An isoleucine on a helix of this ferredoxin, a small electron-carrying iron-sulfur protein from Actinomycetes, offers a greasy foothold in a site otherwise rich in polar and acidic groups. The binder was a 74-residue minibinder. Structures and outcomes alike were computed, not measured: each effect on binding was inferred from how a structure prediction model rated the interface. Whether any of these designs really binds is unknown.

Target sequence: MDVVIDQGKCIGAGQCAIAASDVFDQRDEDGIVVYVGEPENELVADIHGSHQDAVQNAIDLCPARAIWWGKDVPANITAELPTL

Starting binder sequence: HRRRRIRIVIRVYRRFARNFPELISKFTREMAEEFFDVSESLIEELLSEEPDPELEEVFRIIRRLRRIALRILQ

The isoleucine is target Ile18. In the starting model, binder Ile8, Val9, Val12, Tyr13 and Leu42 surrounded it. Elsewhere, binder helix 1 ran past target Asp22, Gln26 and Asp28, while the loop after it and helix 2 faced the target loops around Ile11 and Pro63. Each round tested two replacements together against the parent sequence, meaning the best design so far.

### Round 1: positions 26 and 35

The replacements were Lys26→Arg, at the end of helix 1, and Phe35→His, in helix 2. Lys26 had lain against target Ile11, and Phe35 against target Ala13 and Gln15. Relative to the parent sequence, the pair was predicted to be better, and both replacements were carried forward. Arg26 kept Ile11 and hydrogen-bonded to the backbone of target Gly8, Lys9 and Cys10; His35 touched only Gln15. Arginine has more hydrogen-bonding groups than lysine, which may have helped.

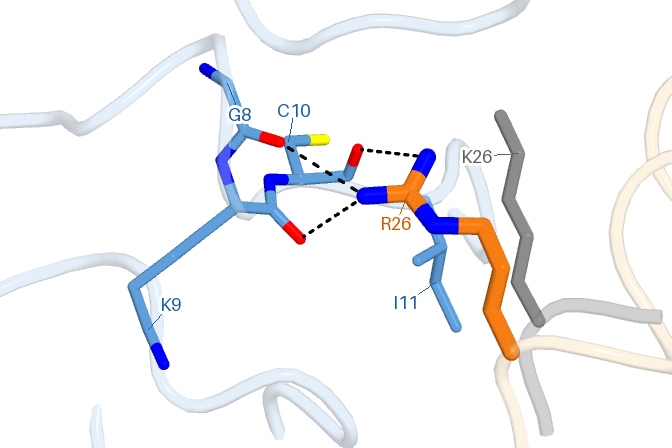
Lys26→Arg beside target Gly8, Lys9, Cys10 and Ile11, with the old side chain gray, the new one orange and target residues blue. Only one of the repeated predictions is pictured each time, with dashes for its possible hydrogen bonds; some don't hold up in repeat predictions, and the text doesn't count them.

### Round 2: positions 8 and 11

Two helix 1 residues were changed: Ile8→Glu and Arg11→Trp. Ile8 had rested on target Ile18, and Arg11 had formed a salt bridge with target Asp25. The likely effect of the pair was a much weaker predicted affinity, so the parent sequence stood. Glu8 made only marginal contact with target Ser21, and Trp11 had no lasting contact. A charged side chain probably suited the greasy Ile18 poorly, and tryptophan could not replace the lost charge pairing.

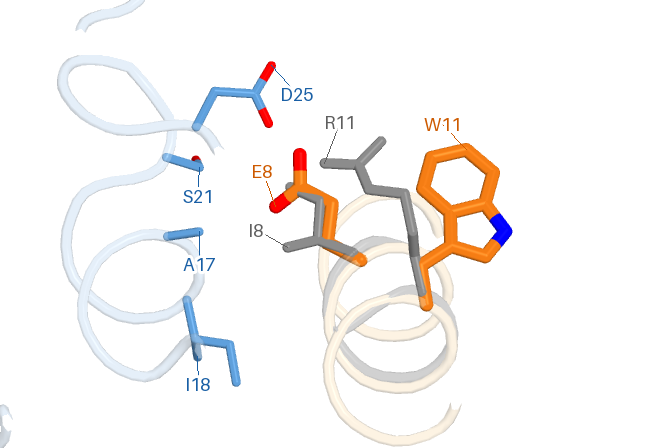
Ile8→Glu and Arg11→Trp near target Ala17, Ile18, Ser21 and Asp25.

### Round 3: positions 12 and 31

Val12→Leu was paired with Met31→Lys. Val12, in helix 1, had nestled against target Gly14 and Ile18; Met31, in helix 2, had covered target Pro63. Model output for the pair indicated severely impaired predicted binding, and neither replacement was kept. The interface was no longer predicted with confidence, so new contacts could not be read. Leucine's extra bulk or lysine's charge may have been unwelcome, but the round could not separate them.

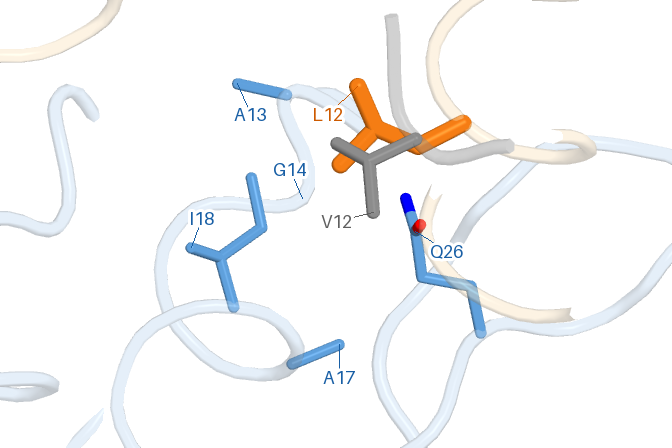
Val12→Leu near target Ala13, Gly14, Ala17, Ile18 and Gln26.

### Round 4: positions 13 and 34

Tyr13→Ser, in helix 1, accompanied Glu34→Phe, in helix 2. Tyr13 had hydrogen-bonded to target Gln15 and leaned on Ile18; Glu34 had formed a salt bridge with target Arg65. Introducing both gave a large predicted decline in binding, and the parent sequence was retained. Again no reliable arrangement emerged. Serine is much smaller than tyrosine, and phenylalanine cannot pair with a positive charge, so either loss could have contributed.

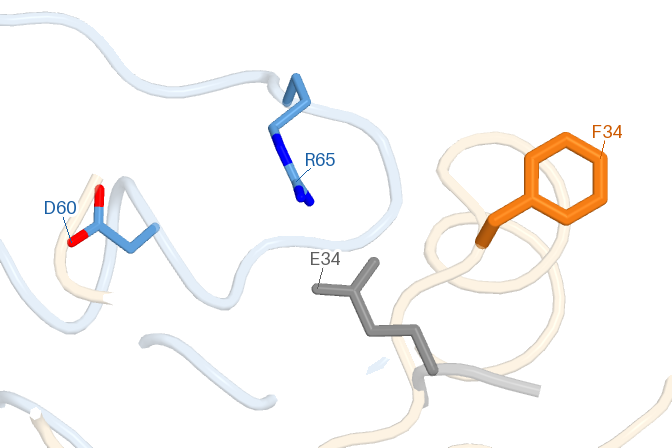
Glu34→Phe near target Asp60 and Arg65, with the variant laid onto the earlier design's pose.

### Round 5: positions 5 and 15

Arg5→Val and Arg15→Asn both fell in helix 1. Arg5 had only grazed target Ile18. Arg15 had hydrogen-bonded to target Gln26, touched Gly31 and formed a salt bridge with Asp28. The reading of this pair was a large predicted loss in affinity, and it was set aside. The new interface could not be placed with confidence. Asparagine carries no charge to answer Asp28, a plausible part of the cause.

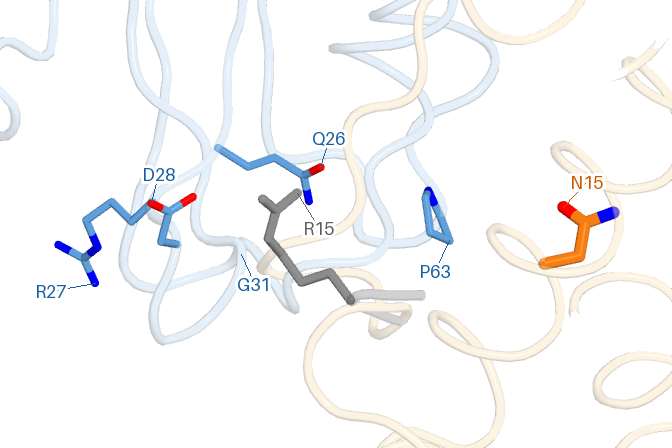
Arg15→Asn near target Gln26, Arg27, Asp28, Gly31 and Pro63, with the variant laid onto the earlier design's pose.

### Round 6: positions 27 and 39

Phe27→Met, in the loop between helices 1 and 2, came with Ser39→Ala, in helix 2. Phe27 had covered target Ile11 and Pro63; Ser39 had hydrogen-bonded to target Gln15. Predicted binding after the pair was stronger, and both joined the parent sequence. Met27 kept Ile11 but not Pro63, and Ala39 scarcely reached Gln15. Nearby, Leu23 gained Ile11 and Gly12, and Arg26 gained the backbone of Gln7. Slimmer, more flexible methionine may have eased this rearrangement, though contacts were also lost.

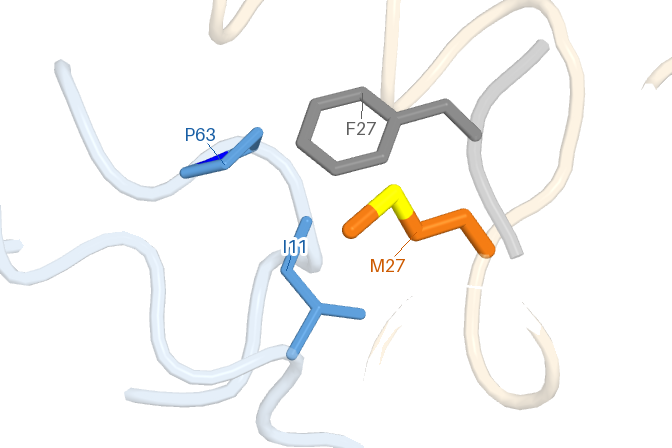
Phe27→Met near target Ile11 and Pro63.

### Round 7: positions 16 and 26

In helix 1, Phe16→Tyr was joined to Arg26→His. Phe16 had touched target Ala13. Arg26 had hydrogen-bonded to the backbone of target Gln7, Gly8 and Cys10 while lying against Ile11 and Ile32. Against the parent sequence, the pair was predicted to be far worse and was not adopted. Tyr16 kept Ala13, but His26 kept only Ile11. Histidine's shorter reach probably cost the backbone hydrogen bonds.

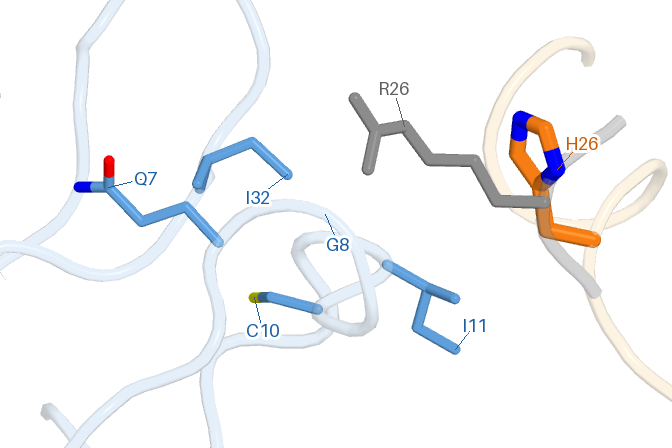
Arg26→His near target Gln7, Gly8, Cys10, Ile11 and Ile32.

### Round 8: positions 19 and 62

Asn19→Leu, in helix 1, was combined with Ile62→Gln, in helix 3. Asn19 had touched target Asp30; Ile62 had no lasting target contact. The likely effect of the pair was a stronger predicted affinity, and both were carried forward. Leu19 reached Glu29 as well as Asp30, while Gln62 remained without a contact. Leucine's larger greasy surface may have covered the carbon portions of those acidic side chains, though the contribution of Gln62 was not isolated.

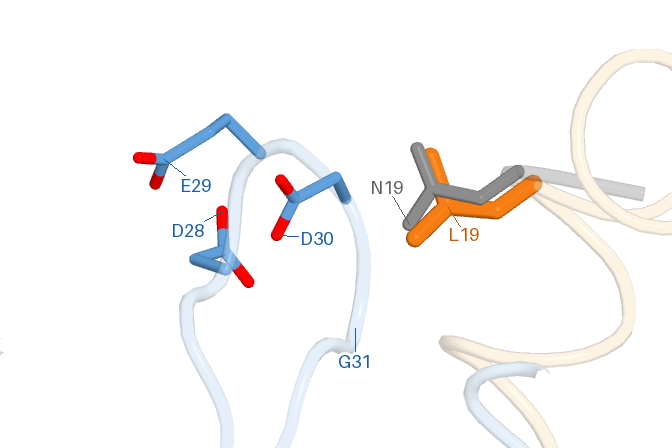
Asn19→Leu near target Asp28, Glu29, Asp30 and Gly31.

### Round 9: positions 15 and 42

Arg15→Asn returned, now with Leu42→Tyr in helix 2. Arg15 had hydrogen-bonded to target Gln26 and paired with Asp28; Leu42 had rested on Ile18. Model output pointed to strongly impaired predicted binding, leaving the parent sequence unchanged. Asn15 kept only a faint contact with Gln26, whereas Tyr42 still met Ile18. The missing charge opposite Asp28 was again a likely contributor.

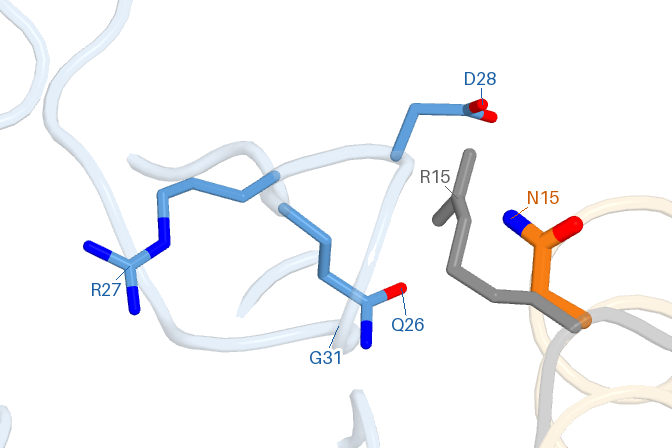
Arg15→Asn near target Gln26, Arg27, Asp28 and Gly31.

### Round 10: positions 15 and 31

Arg15→His was tried with Met31→Tyr. Arg15 held the same contacts with target Gln26 and Asp28, and Met31 covered target Ile11, Pro63 and Ala64. Introducing the pair brought a large predicted decline in binding, and it was dropped. His15 touched Asp28 and Gly31 and hydrogen-bonded to the backbone of Gly31, but lost the salt bridge; Tyr31 lost Ala64. Histidine, usually uncharged, was probably a poor stand-in for arginine.

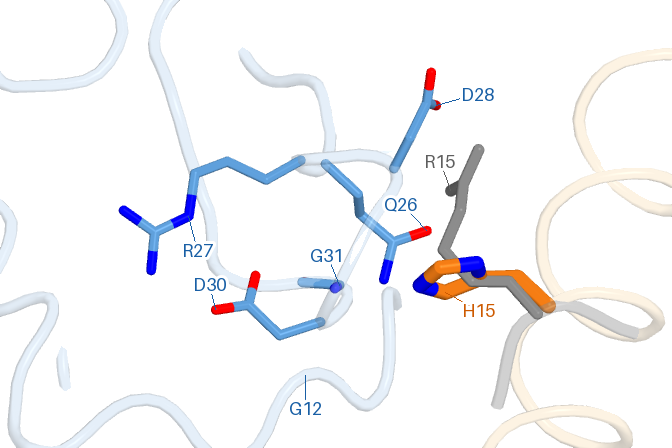
Arg15→His near target Gly12, Gln26, Arg27, Asp28, Asp30 and Gly31.

### Round 11: positions 19 and 35

Leu19→Asn and His35→Phe each restored an earlier residue. Leu19 had covered target Glu29 and Asp30. His35 had touched target Ala13 and Pro63 and hydrogen-bonded to Gln15 through both side chain and backbone. The reading was a predicted loss in affinity, and the parent sequence stayed. Asn19 made only slight contacts; Phe35 met Ala13 and Gln15 without hydrogen bonds. Phenylalanine's lack of a polar group offers a partial explanation.

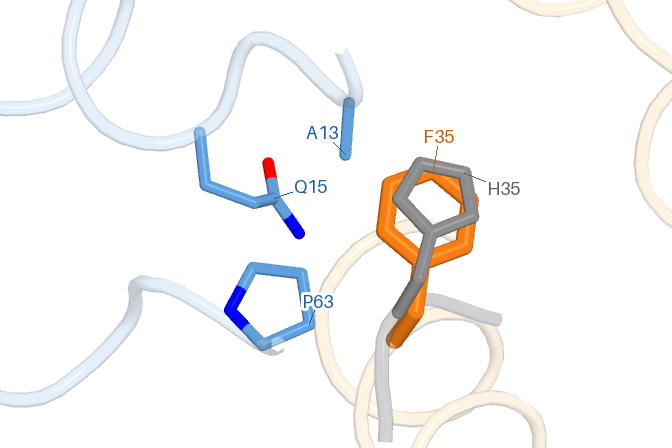
His35→Phe near target Ala13, Gln15 and Pro63.

### Round 12: positions 4 and 35

Arg4→Trp, near the start of helix 1, was paired with His35→Phe. Arg4 had hydrogen-bonded to target Ser21 and formed a salt bridge with Asp22; His35 had the Gln15 hydrogen bonds described above. Predicted binding after the pair was much weaker, and neither was kept. Trp4 found no stable contact, and Phe35 again met Ala13 and Gln15 without hydrogen bonds. Uncharged tryptophan could not pair with Asp22, a likely part of the loss.

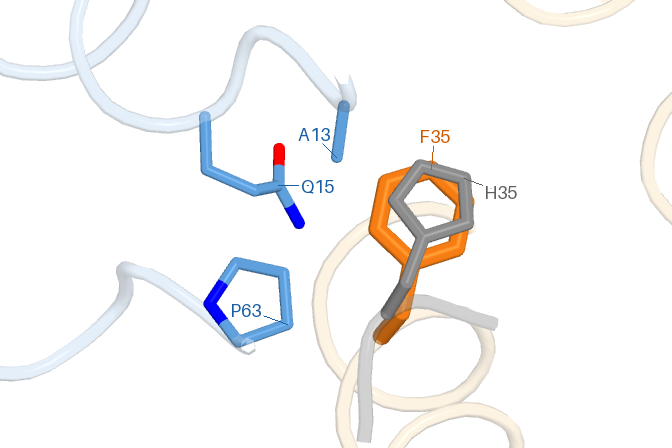
His35→Phe, made alongside Arg4→Trp, near target Ala13, Gln15 and Pro63.

### Round 13: positions 26 and 35

Arg26→Lys and His35→Phe were tested together. Arg26 had hydrogen-bonded to the backbone of target Gln7, Gly8 and Cys10 and lain on Ile11; His35 had bonded to Gln15. Relative to the parent sequence, the pair was predicted to be worse, and it was declined. Lys26 retained only Ile11, and Phe35 lost the hydrogen bonds. Both changes reduced polar contact, so the fault could not be assigned to one.

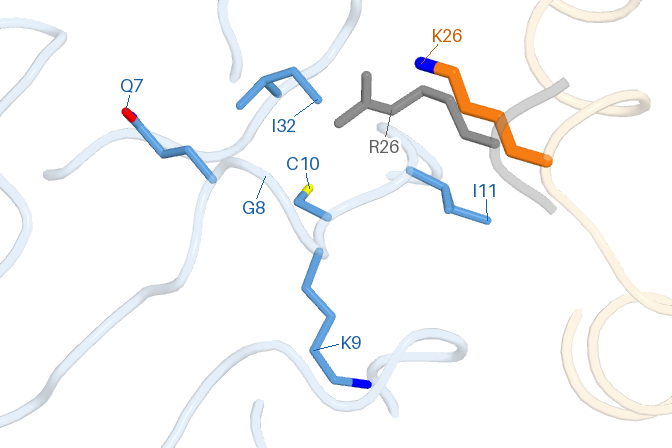
Arg26→Lys near target Gln7, Gly8, Lys9, Cys10, Ile11 and Ile32.

### Round 14: positions 15 and 16

Arg15→Tyr adjoined Phe16→Gly. Arg15 had engaged target Gln26 and Asp28; Phe16 had covered target Gly12 and Ala13. The likely effect of the pair was a much weaker predicted affinity, and the parent sequence held. Tyr15 touched Gln26, Asp28 and Gly31 and hydrogen-bonded to the backbone of Arg27, Asp28 and Gly31, yet had no salt bridge. Gly16 made no lasting contact, presumably because glycine has no side chain to fill the space.

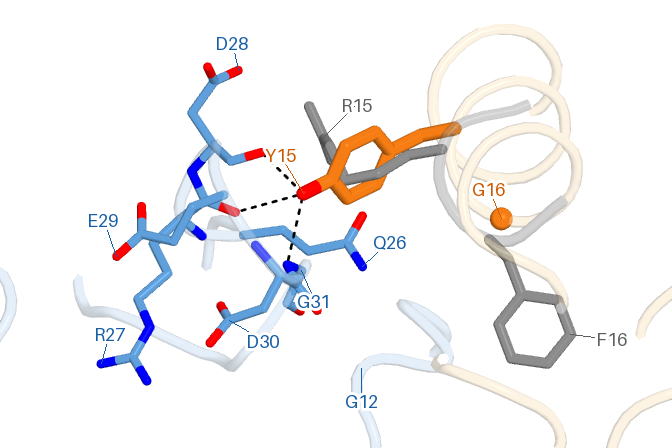
Arg15→Tyr and Phe16→Gly near target Gly12, Gln26, Arg27, Asp28, Glu29, Asp30 and Gly31.

### Round 15: positions 31 and 42

Both replacements lay in helix 2: Met31→Phe and Leu42→Arg. Met31 had covered target Ile11, Pro63 and Ala64, and Leu42 had rested on Ile18. Model output showed severely impaired predicted binding, and the pair was discarded. Both new residues kept their predecessors' contacts, so those contacts did not explain the size of the drop. Arginine's charge beside greasy Ile18 may have been unfavorable.

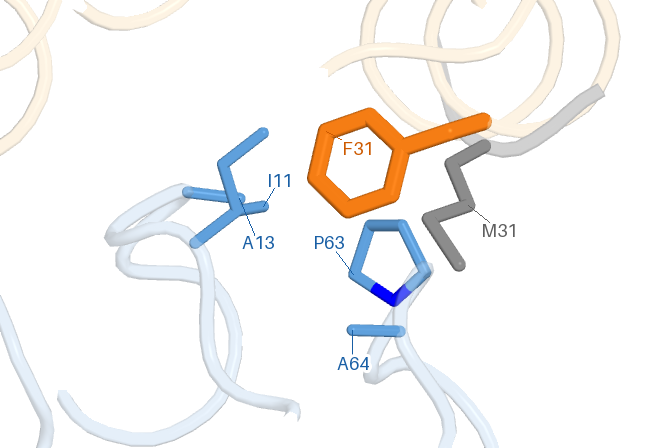
Met31→Phe near target Ile11, Ala13, Pro63 and Ala64.

### Round 16: positions 4 and 26

Arg4→Gln and Arg26→Val removed two positive charges from helix 1. Arg4 had engaged target Ser21 and Asp22; Arg26 had bonded to the backbone of target Gln7, Gly8 and Cys10 and touched Ile11. Introducing them produced a large predicted decline in binding, and neither was retained. Gln4 had no lasting contact, and Val26 kept only Ile11. Valine's side chain cannot hydrogen-bond, and glutamine cannot form a salt bridge, so both losses may have counted.

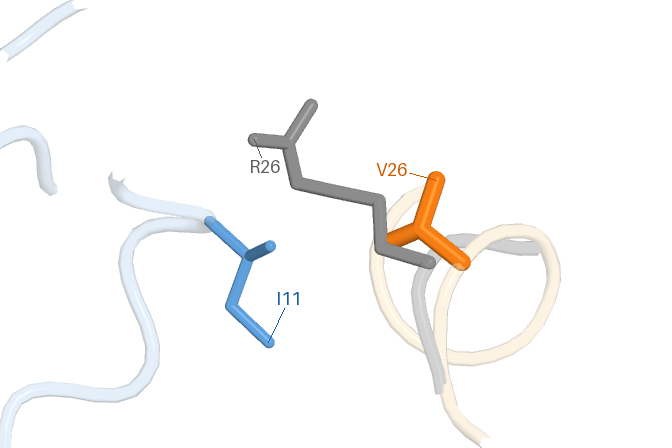
Arg26→Val near target Ile11, with the old binder laid onto the new pose.

### Round 17: positions 19 and 42

Leu19→Glu was joined to Leu42→His. Leu19 had covered target Glu29 and Asp30, and Leu42 had met target Ile18. The reading was a large predicted loss in affinity, and the parent sequence remained. Glu19 made no stable contact, while His42 still touched Ile18. Arg15 also lost its salt bridge with Asp28. Repulsion between Glu19 and the target's acidic residues was a reasonable suspect.

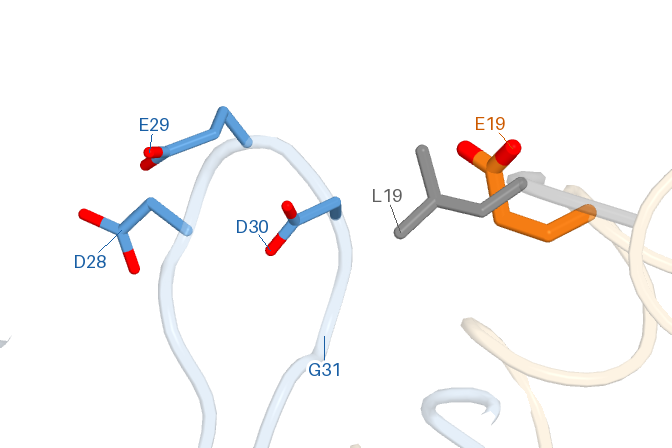
Leu19→Glu near target Asp28, Glu29, Asp30 and Gly31.

### Round 18: positions 27 and 35

Met27→Trp, in the loop, was combined with His35→Phe. Met27 had lain on target Ile11; His35 had touched target Ala13 and Pro63 and bonded to Gln15. Predicted binding after the pair was weaker, and it was not carried forward. Trp27 gained Ala13 and a hydrogen bond to the backbone of Ile11. Phe35 kept its backbone hydrogen bond to Gln15 but lost the one from the side chain, a possible reason the gains did not suffice.

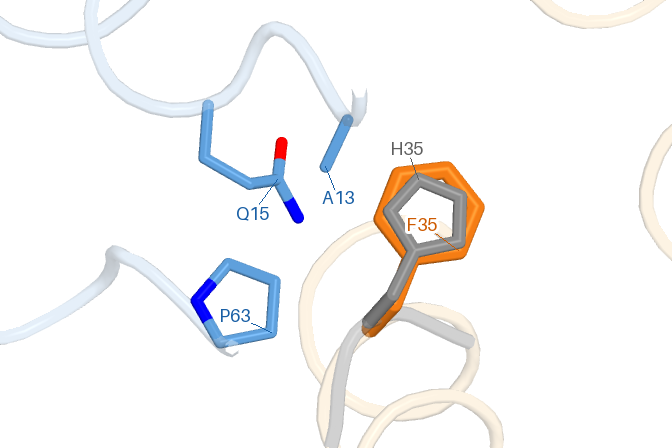
His35→Phe, made alongside Met27→Trp, near target Ala13, Gln15 and Pro63.

### Overall best

The parent sequence established in round 8 remained the best. It carried Asn19→Leu, Lys26→Arg, Phe27→Met, Phe35→His, Ser39→Ala and Ile62→Gln, and was predicted to bind far better than the starting design.

Final binder sequence: HRRRRIRIVIRVYRRFARLFPELISRMTREMAEEHFDVAESLIEELLSEEPDPELEEVFRIQRRLRRIALRILQ

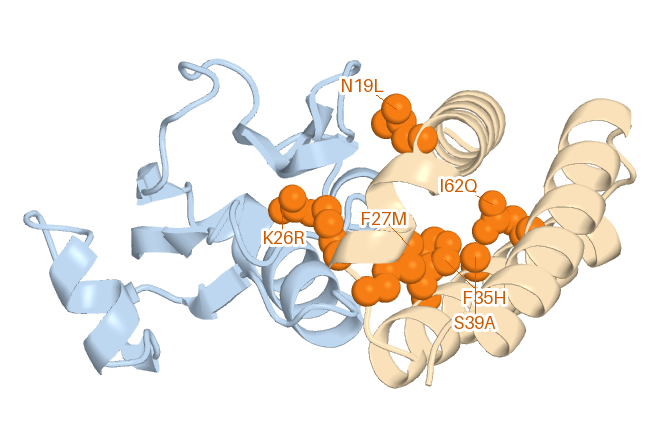
The whole final complex, with the target pale blue, the binder pale orange and the side chains that differ from the start shown as orange spheres.

### What this target wants from a binder

The predictions favored positive charge along helix 1 where the target is acidic: Arg4 facing Asp22 and, above all, Arg15 facing Asp28. Asparagine, histidine and tyrosine at position 15 all accompanied large predicted losses, even when new backbone hydrogen bonds formed. Position 26 favored arginine, which combined contact with Ile11 and hydrogen bonds to the nearby backbone; lysine, histidine and valine kept only the former.

Around Ile18, the predictions favored fitted, greasy side chains at positions 8, 12 and 42, with Tyr13 adding a hydrogen bond to Gln15. Charge at position 8 or 42 is probably best avoided, and extra bulk at position 12 is suspect. Leucine appeared to suit position 19 better than asparagine or glutamate, and methionine appeared to suit positions 27 and 31. Phe16 covered Gly12 and Ala13, and Glu34 answered Arg65. At position 35, histidine was favored, perhaps for its hydrogen bonding to Gln15; every return to phenylalanine coincided with a predicted loss.

Because replacements were always paired, these remain preferences rather than isolated effects. The benefits of Ala39 and Gln62 in particular are unresolved.